# Reading a nanobody interface on a DUF4844 protein, swap by swap

The target is a DUF4844 domain-containing protein from Bacteroidota, possibly just one domain of it. The site spans helices and loops toward its C-terminus, where acidic side chains lie beside an aromatic patch.

Target sequence: MQEKLNKIVRLEALKSEPKFISNDFYTGLSCKENEEELIKELNNTIDTFIENTQDKNISEQEYQKLISECLTMFNKYNLDTEDKEYIANFFEKIMDAIELETSGGALNEWLYGFKF

Starting nanobody: QVQLVESGGGLVQAGGSLRLSCAASGFTSGAYASAWFRRAPGKEREFVAYIRRDGRRAEYTDSVKGRFTISRDHAKNTVSLQMNSLRPEDTAVYYCAKFRLSGGGVEQYWGQGTRVTVSA

In silico complex, binder last:
């Protein structure tokens, strides 16, 4: 129970973070017309992880499947290199929040196109 | 200009260990994700292990989990694969590969391979 609560608290904190903010290492979202929808997509992703973490004893494989499915929701956007790396890093923050050590190949396939 | 060179392959009995190394020249250390792939006789090349460009996270194919460990040395710009509890089915040519997102695509580079033979 404490482990689930800790995960949910960390996921809620990610949901509160401003998204696509420019800094010394990221110039901000390349296509600003999509910003609102992309923020919604990241937040929907976080909600999916919160819901599945609350409602059941979710397995490592089930988390990996969620990562793969949620990543596909970003395929329709014309993301540049920095935007893709930003999104992948955000998914890694989600993995850290739920204590998932490996994406089971989902991130590398989405980023680099090689399958496990 | 850039080059990946694998070393450390050889003949070993089942149950033994080998450590493969991949020397990278002309690559900026920390700019590339690294992976090991292998090709067994008569088969297609398959994924073995992957490590993020920052070294923070590694992933493995199921058949090698718990037996193989990928690691990198940032200062030496090398990537290693420690292979323990080797089995005859691990017999293959092992390839080092590096990947980076670039200009709307994926840069990829491959070494020439090092042969590993595991005898029963």
């Amino acid at each position: 129970m404490q482990e689930k609560l800790n995960k949910i608290v960390r996921l809620e904190a990610l949901k509160s973070e401003p998204k696509f903010i420019s800094n010394d290492f990221y110039t901000g979202l390349s296509c600003k017309e999509n910003e609102e929808e992309l923020i919604k997509e990241l937040n929907n992703t976080i909600d999916t992880f919160i819901e599945n973490t609350q409602d059941k004893n979710i397995s490592e494989q089930e988390y990996q499947k969620l990562i793969s499915e949620c990543l596909t929701m970003f395929n329709k956007y014309n993301l540049d290199t920095e935007d893709k790396e930003y999104i992948a890093n955000f998914f890694e923050k989600i993995m850290d929040a739920i204590e998932l050590e490996t994406s089971g190949g989902a991130l590398n396939e989405w980023l680099y196109g090689f399958k496990f | 200009q850039v080059q990946l060179v694998e070393s450390g392959g050889g003949l070993v009995q089942a149950g033994g260990s080998l450590r493969l190394s991949c020397a990278a020249s002309g690559f900026t250390s920390g700019a590339y994700a690294s992976a090991w792939f292998r090709r067994a006789p008569g088969k297609e090349r398959e994924f073995v292990a992957y490590i993020r460009r920052d070294g923070r996270r590694a992933e493995y194919t199921d058949s090698v989990k718990g037996r193989f460990t990928i690691s990198r040395d940032h200062a030496k710009n090398t990537v290693s694969l420690q292979m323990n509890s080797l089995r005859p089915e691990d017999t293959a040519v092992y390839y080092c590969a590096k990947f980076r997102l670039s200009g709307g695509g994926v840069e990829q580079y491959w070494g020439q391979g090092t042969r590993v033979t595991v005898s029963a």

Nothing here was measured: all structures and outcomes are computed predictions. Residues are numbered sequentially along each chain, not by an antibody scheme. Each trial modifies the reference, meaning the best design so far.

## Trial 1: R57Q and G104A

With R57Q in CDR2 and G104A in CDR3, predicted affinity falls sharply. The binder's Arg57 had formed a salt bridge with target Asp96 and a hydrogen bond to the target's Glu101 backbone, while Gly104 had no stable partner. Losing the charge is a plausible cause, but the variant cannot be reliably placed on the target.

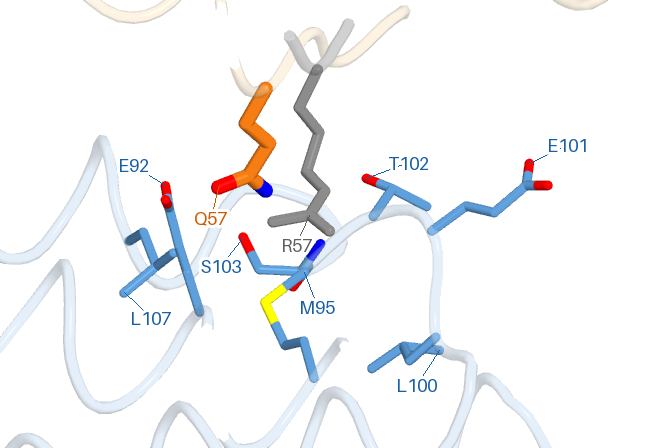
R57Q near target Glu92, Met95 and Glu101, with the old side chain gray, the new one orange and target residues blue. Throughout, dashed lines are the polar contacts of just the one model drawn; the description keeps to bonds found in a majority of the models.

## Trial 2: R52K and R56K

The CDR2 swaps R52K and R56K are predicted to boost binding, and both enter the reference. Lys52 keeps the salt bridge to target Glu92 and adds a hydrogen bond to target Asn89, while Lys56 gives up arginine's bridge to target Asp96. The shorter lysine may fit position 52 better, though the two swaps are not separated here.

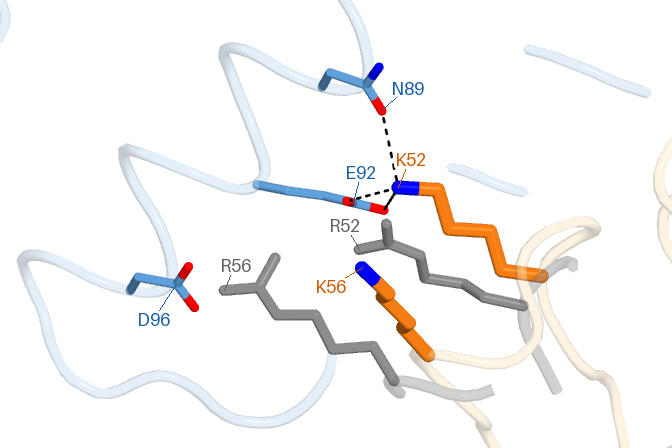
R52K and R56K with target Asn89, Glu92 and Asp96.

## Trial 3: L101P

L101P, in CDR3, is predicted to stabilize the complex and is carried forward. Like leucine, proline rests against target Thr81, Leu111 and Tyr112. The binder's backbone now also hydrogen-bonds to target Thr81 and Lys84, and its Arg100 meets that threonine. Proline's rigid ring may hold the loop in a favorable shape, outweighing contacts lost by binder Tyr50 and Glu59.

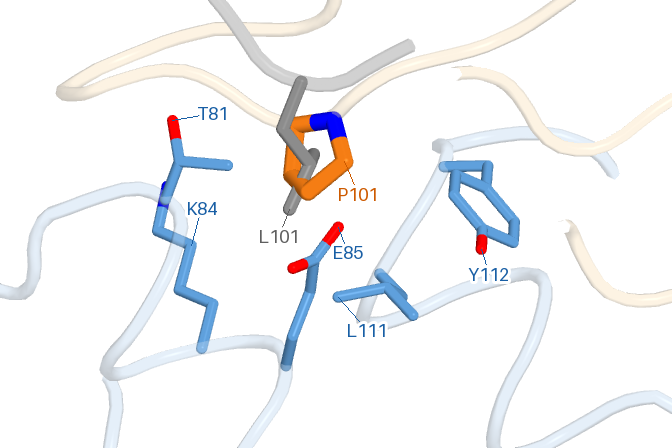
L101P among target Thr81, Lys84, Leu111 and Tyr112.

## Trial 4: R100H and S102M

Together, R100H and S102M are predicted to diminish binding greatly. In CDR3, His100 still leans on target Thr81, but Met102 loses the backbone hydrogen bond to target Lys84 and only grazes the surface. Either swap could have shifted the loop.

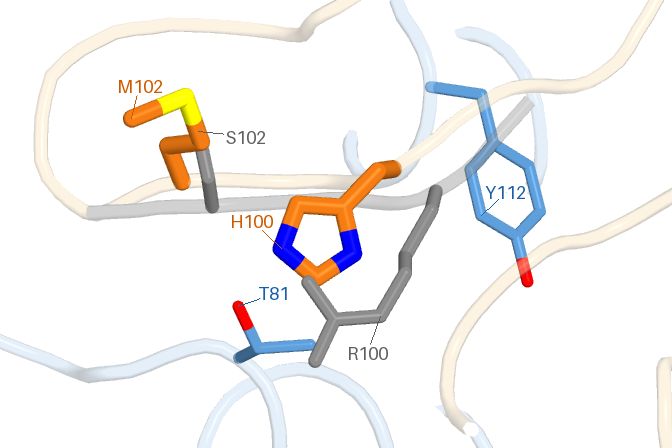
R100H and S102M with target Thr81 and Tyr112.

## Trial 5: F99G and G105T

Predicted affinity falls steeply with the CDR3 pair F99G and G105T. The binder's Phe99 had nestled against target Tyr112 and Phe114, which glycine hardly reaches. Position 105 loses only a glancing contact with target Lys84, so the missing aromatic ring is the likelier cause.

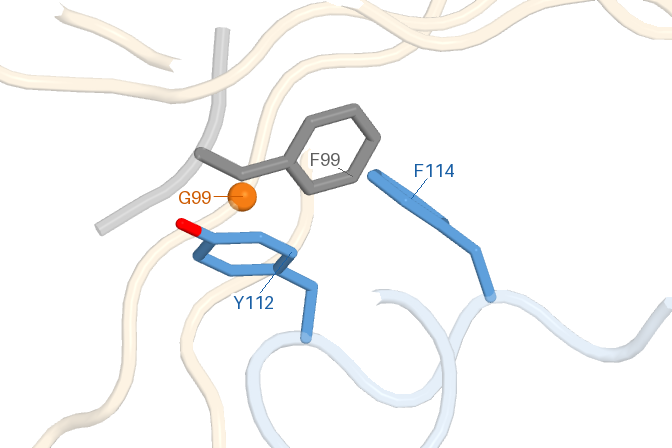
F99G beside target Tyr112 and Phe114.

## Trial 6: K52H and F99W

Combining K52H with F99W is predicted to destabilize the complex severely. No dependable binding arrangement emerges, so the new contacts are unknown. Mostly neutral histidine would be a poor salt-bridge partner for target Glu92, and tryptophan may be too bulky against the target's aromatic patch.

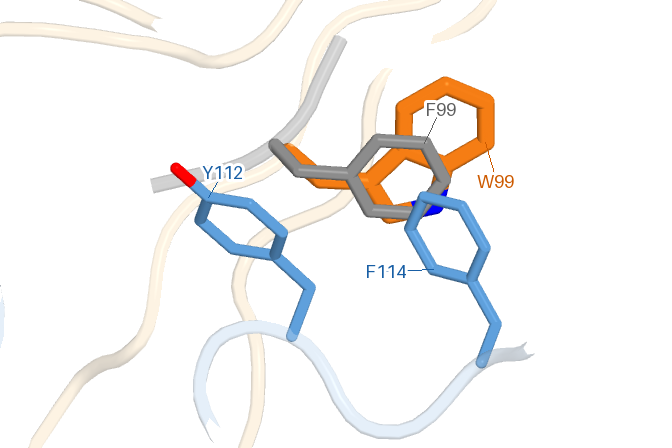
F99W with target Tyr112 and Phe114.

## Trial 7: K52N and S102E

K52N and S102E bring a large fall in predicted affinity. Asn52 hydrogen-bonds to target Glu92, but lysine's salt bridge and its bond to target Asn89 are gone. Glu102 preserves the backbone bond to target Lys84. Both swaps make the binder more negative, which probably suits this acidic site poorly.

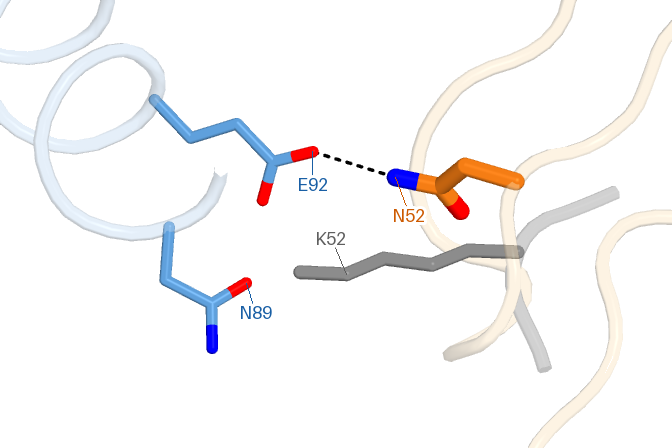
K52N facing target Asn89 and Glu92.

## Trial 8: K52R and P101L

Restoring two starting residues, through K52R and P101L, is predicted to diminish binding substantially. Arg52 keeps lysine's partners, target Asn89 and Glu92. Leu101 still sits against the target, but CDR3 loses its backbone bonds to target Thr81 and Lys84, consistent with proline shaping the loop.

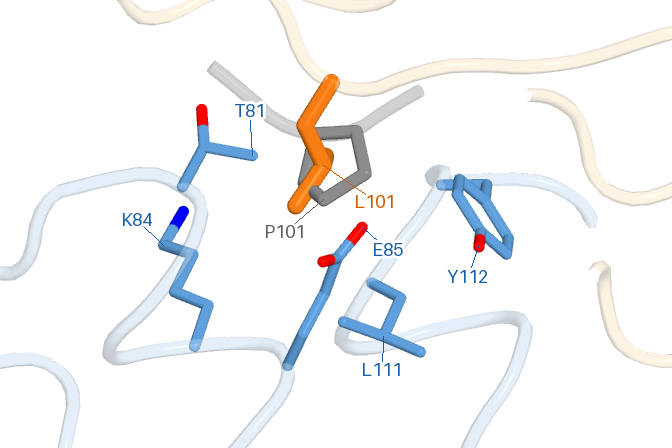
P101L among target Thr81, Lys84, Leu111 and Tyr112.

## Trial 9: R57G and V106I

With R57G and V106I, predicted affinity falls far below that of the reference. Glycine removes a side chain that had bridged target Glu92 and Asp96, while isoleucine enlarges a CDR3 residue lying against target Tyr112. The lost charge seems the bigger disturbance, but there is no trustworthy model of this complex to confirm it.

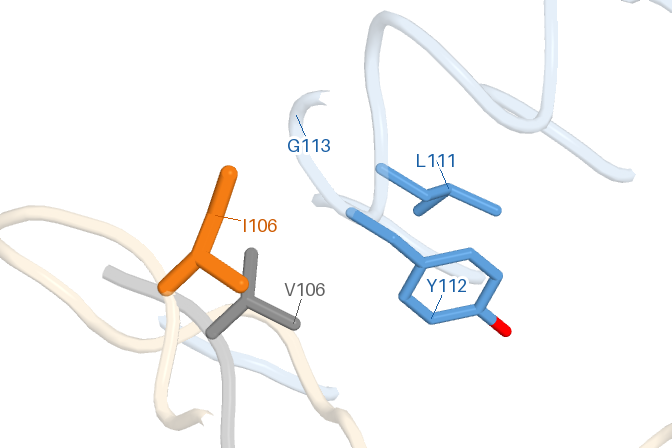
V106I near target Leu111, Tyr112 and Gly113.

## Trial 10: A58S and P101L

A58S and P101L are predicted to destabilize the complex. CDR2 position 58 makes no lasting contact either way, and with Leu101 the backbone bonds to target Thr81 and Lys84 vanish again. The penalty is milder than in trial 8, hinting that lysine beats arginine at binder position 52, provided A58S does little.

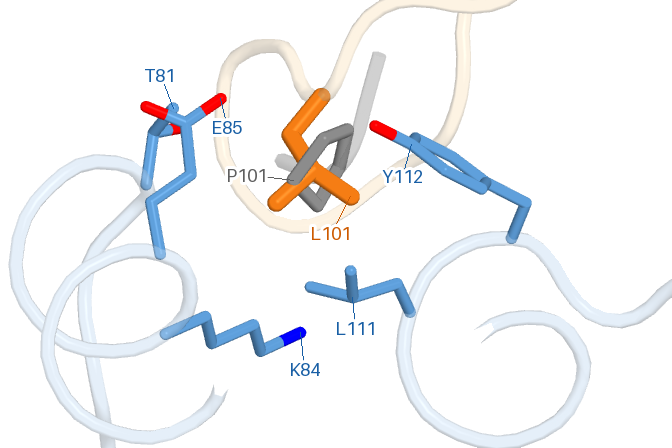
P101L with target Thr81, Lys84, Glu85, Leu111 and Tyr112.

## Trial 11: K52N

On its own, K52N is predicted to diminish binding sharply. Asn52 merely brushes target Glu92 and makes no bond to target Asn89. This isolates the position, and suggests that a short, neutral amide lacks the reach and charge needed there.

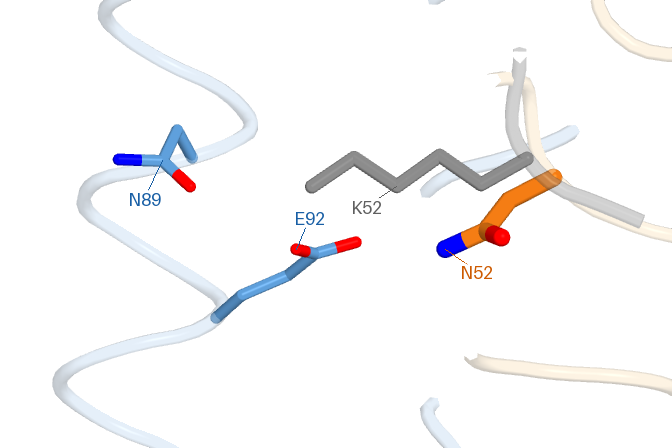
K52N beside target Asn89 and Glu92.

## Trial 12: R53K and S102V

Predicted affinity rises with R53K and S102V, and this design becomes the reference. In CDR2, Lys53 retains the salt bridge to target Glu85; in CDR3, Val102 retains the backbone bond to target Lys84. These unchanged contacts do not explain the gain, and neither swap can be credited alone.

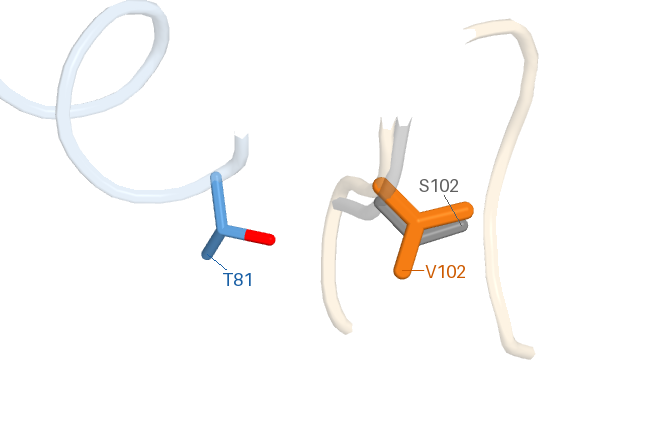
S102V near target Thr81.

## Trial 13: K56G and F99I

The pair K56G and F99I is predicted to destabilize the complex greatly. Binder position 56 has no firm contact to lose, and Ile99 still touches target Tyr112 and Phe114, so the contacts offer little explanation. A branched side chain may match those rings less well than phenylalanine does, or glycine may loosen CDR2.

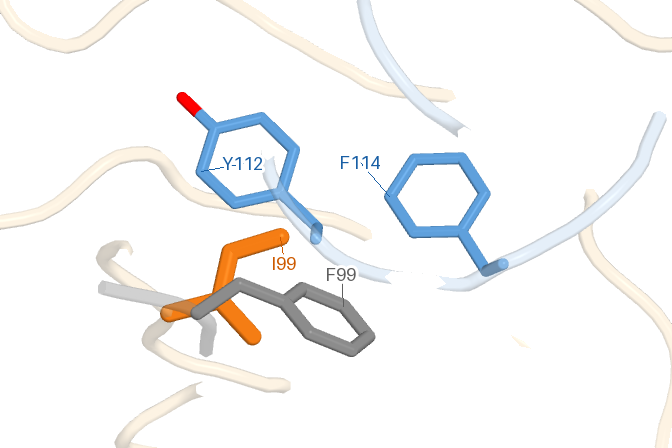
F99I against target Tyr112 and Phe114.

## Trial 14: F99M and P101H

After F99M and P101H, predicted affinity falls a long way. The variant's placement is too uncertain to read contacts from. It gives up both the ring that met target Tyr112 and Phe114 and the proline that appears to organize CDR3, and either loss could matter.

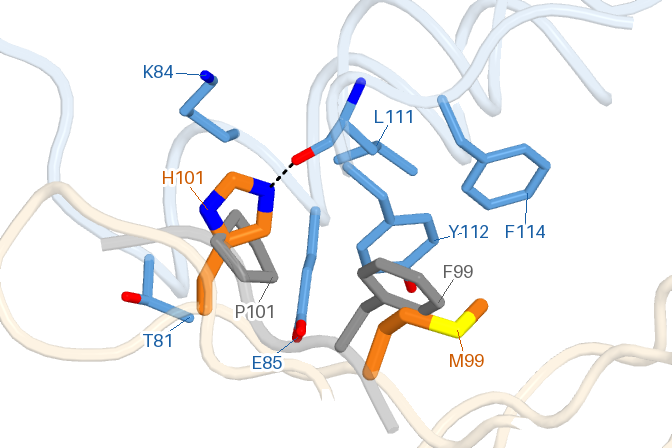
P101H and F99M with target Thr81, Lys84, Tyr112 and Phe114.

## Trial 15: R57V and F99L

R57V with F99L is predicted to diminish binding severely. Val57 loses arginine's salt bridges to target Glu92 and Asp96, and nearby binder Glu59 lets go of target Thr102. Leu99 stays against the target's aromatic patch. The lost contacts point toward position 57, though leucine may contribute.

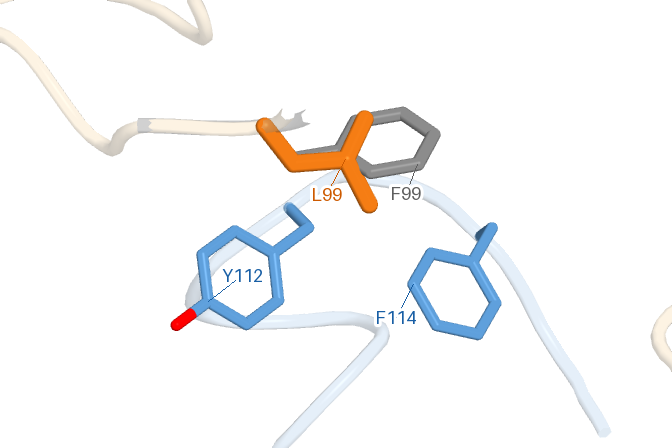
F99L beside target Tyr112 and Phe114.

## Trial 16: K53L

The single swap K53L makes predicted affinity fall steeply. Lys53 had paired with target Glu85, whereas leucine finds no stable partner, and binder Pro101 also loses contact with that glutamate. Arginine and lysine both form the salt bridge, so positive charge is probably what counts here.

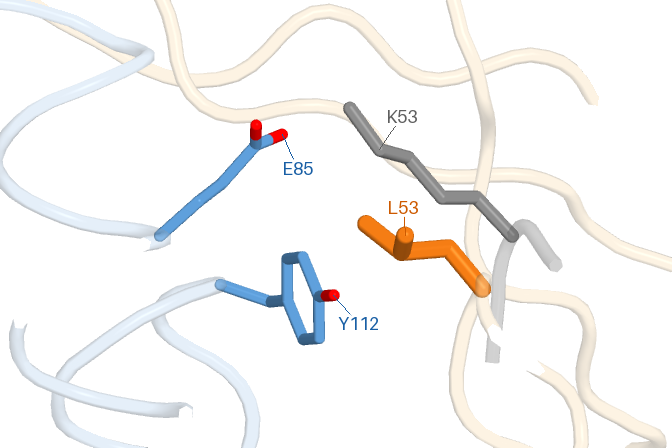
K53L with target Glu85 and Tyr112.

## The resulting design

The best design is the one from trial 12, carrying R52K, R53K, R56K, L101P and S102V. Its predicted affinity is far above that of the starting nanobody, and its interface is modelled with confidence.

Final sequence: QVQLVESGGGLVQAGGSLRLSCAASGFTSGAYASAWFRRAPGKEREFVAYIKKDGKRAEYTDSVKGRFTISRDHAKNTVSLQMNSLRPEDTAVYYCAKFRPVGGGVEQYWGQGTRVTVSA

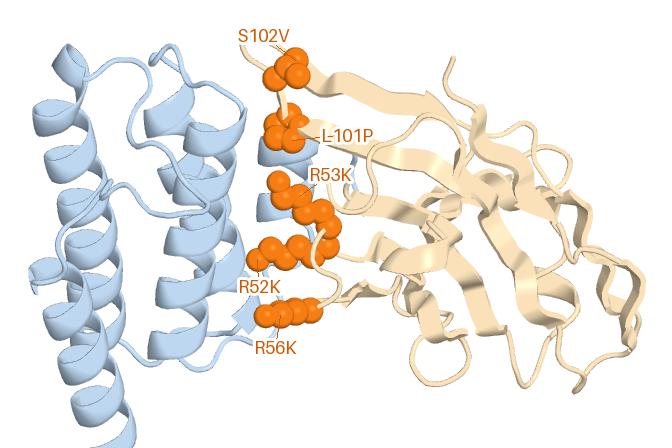
The whole final complex, with the target pale blue, the binder pale orange and side chains that differ from the start as orange spheres.

## What this target wants from a binder

The predictions favor long, positive side chains in CDR2: Lys52 for target Asn89 and Glu92, Lys53 for target Glu85, and Arg57 for target Glu92 and Asp96. Single swaps support the first two, while the case for Arg57 rests on paired swaps.

Around the target's Tyr112 and Phe114, they favor a hydrophobic surface, supplied by binder Phe99 along with Ala33, Tyr50, Val106 and framework Phe37 and Phe47. In CDR3 they prefer Pro101, with backbone hydrogen bonds from positions 101 and 102 to target Thr81 and Lys84.

The predictions argue against neutral residues at binder positions 52, 53 and 57, and against replacing Pro101. Phe99 also looks worth keeping: every design without it fares far worse, although each carries a second swap.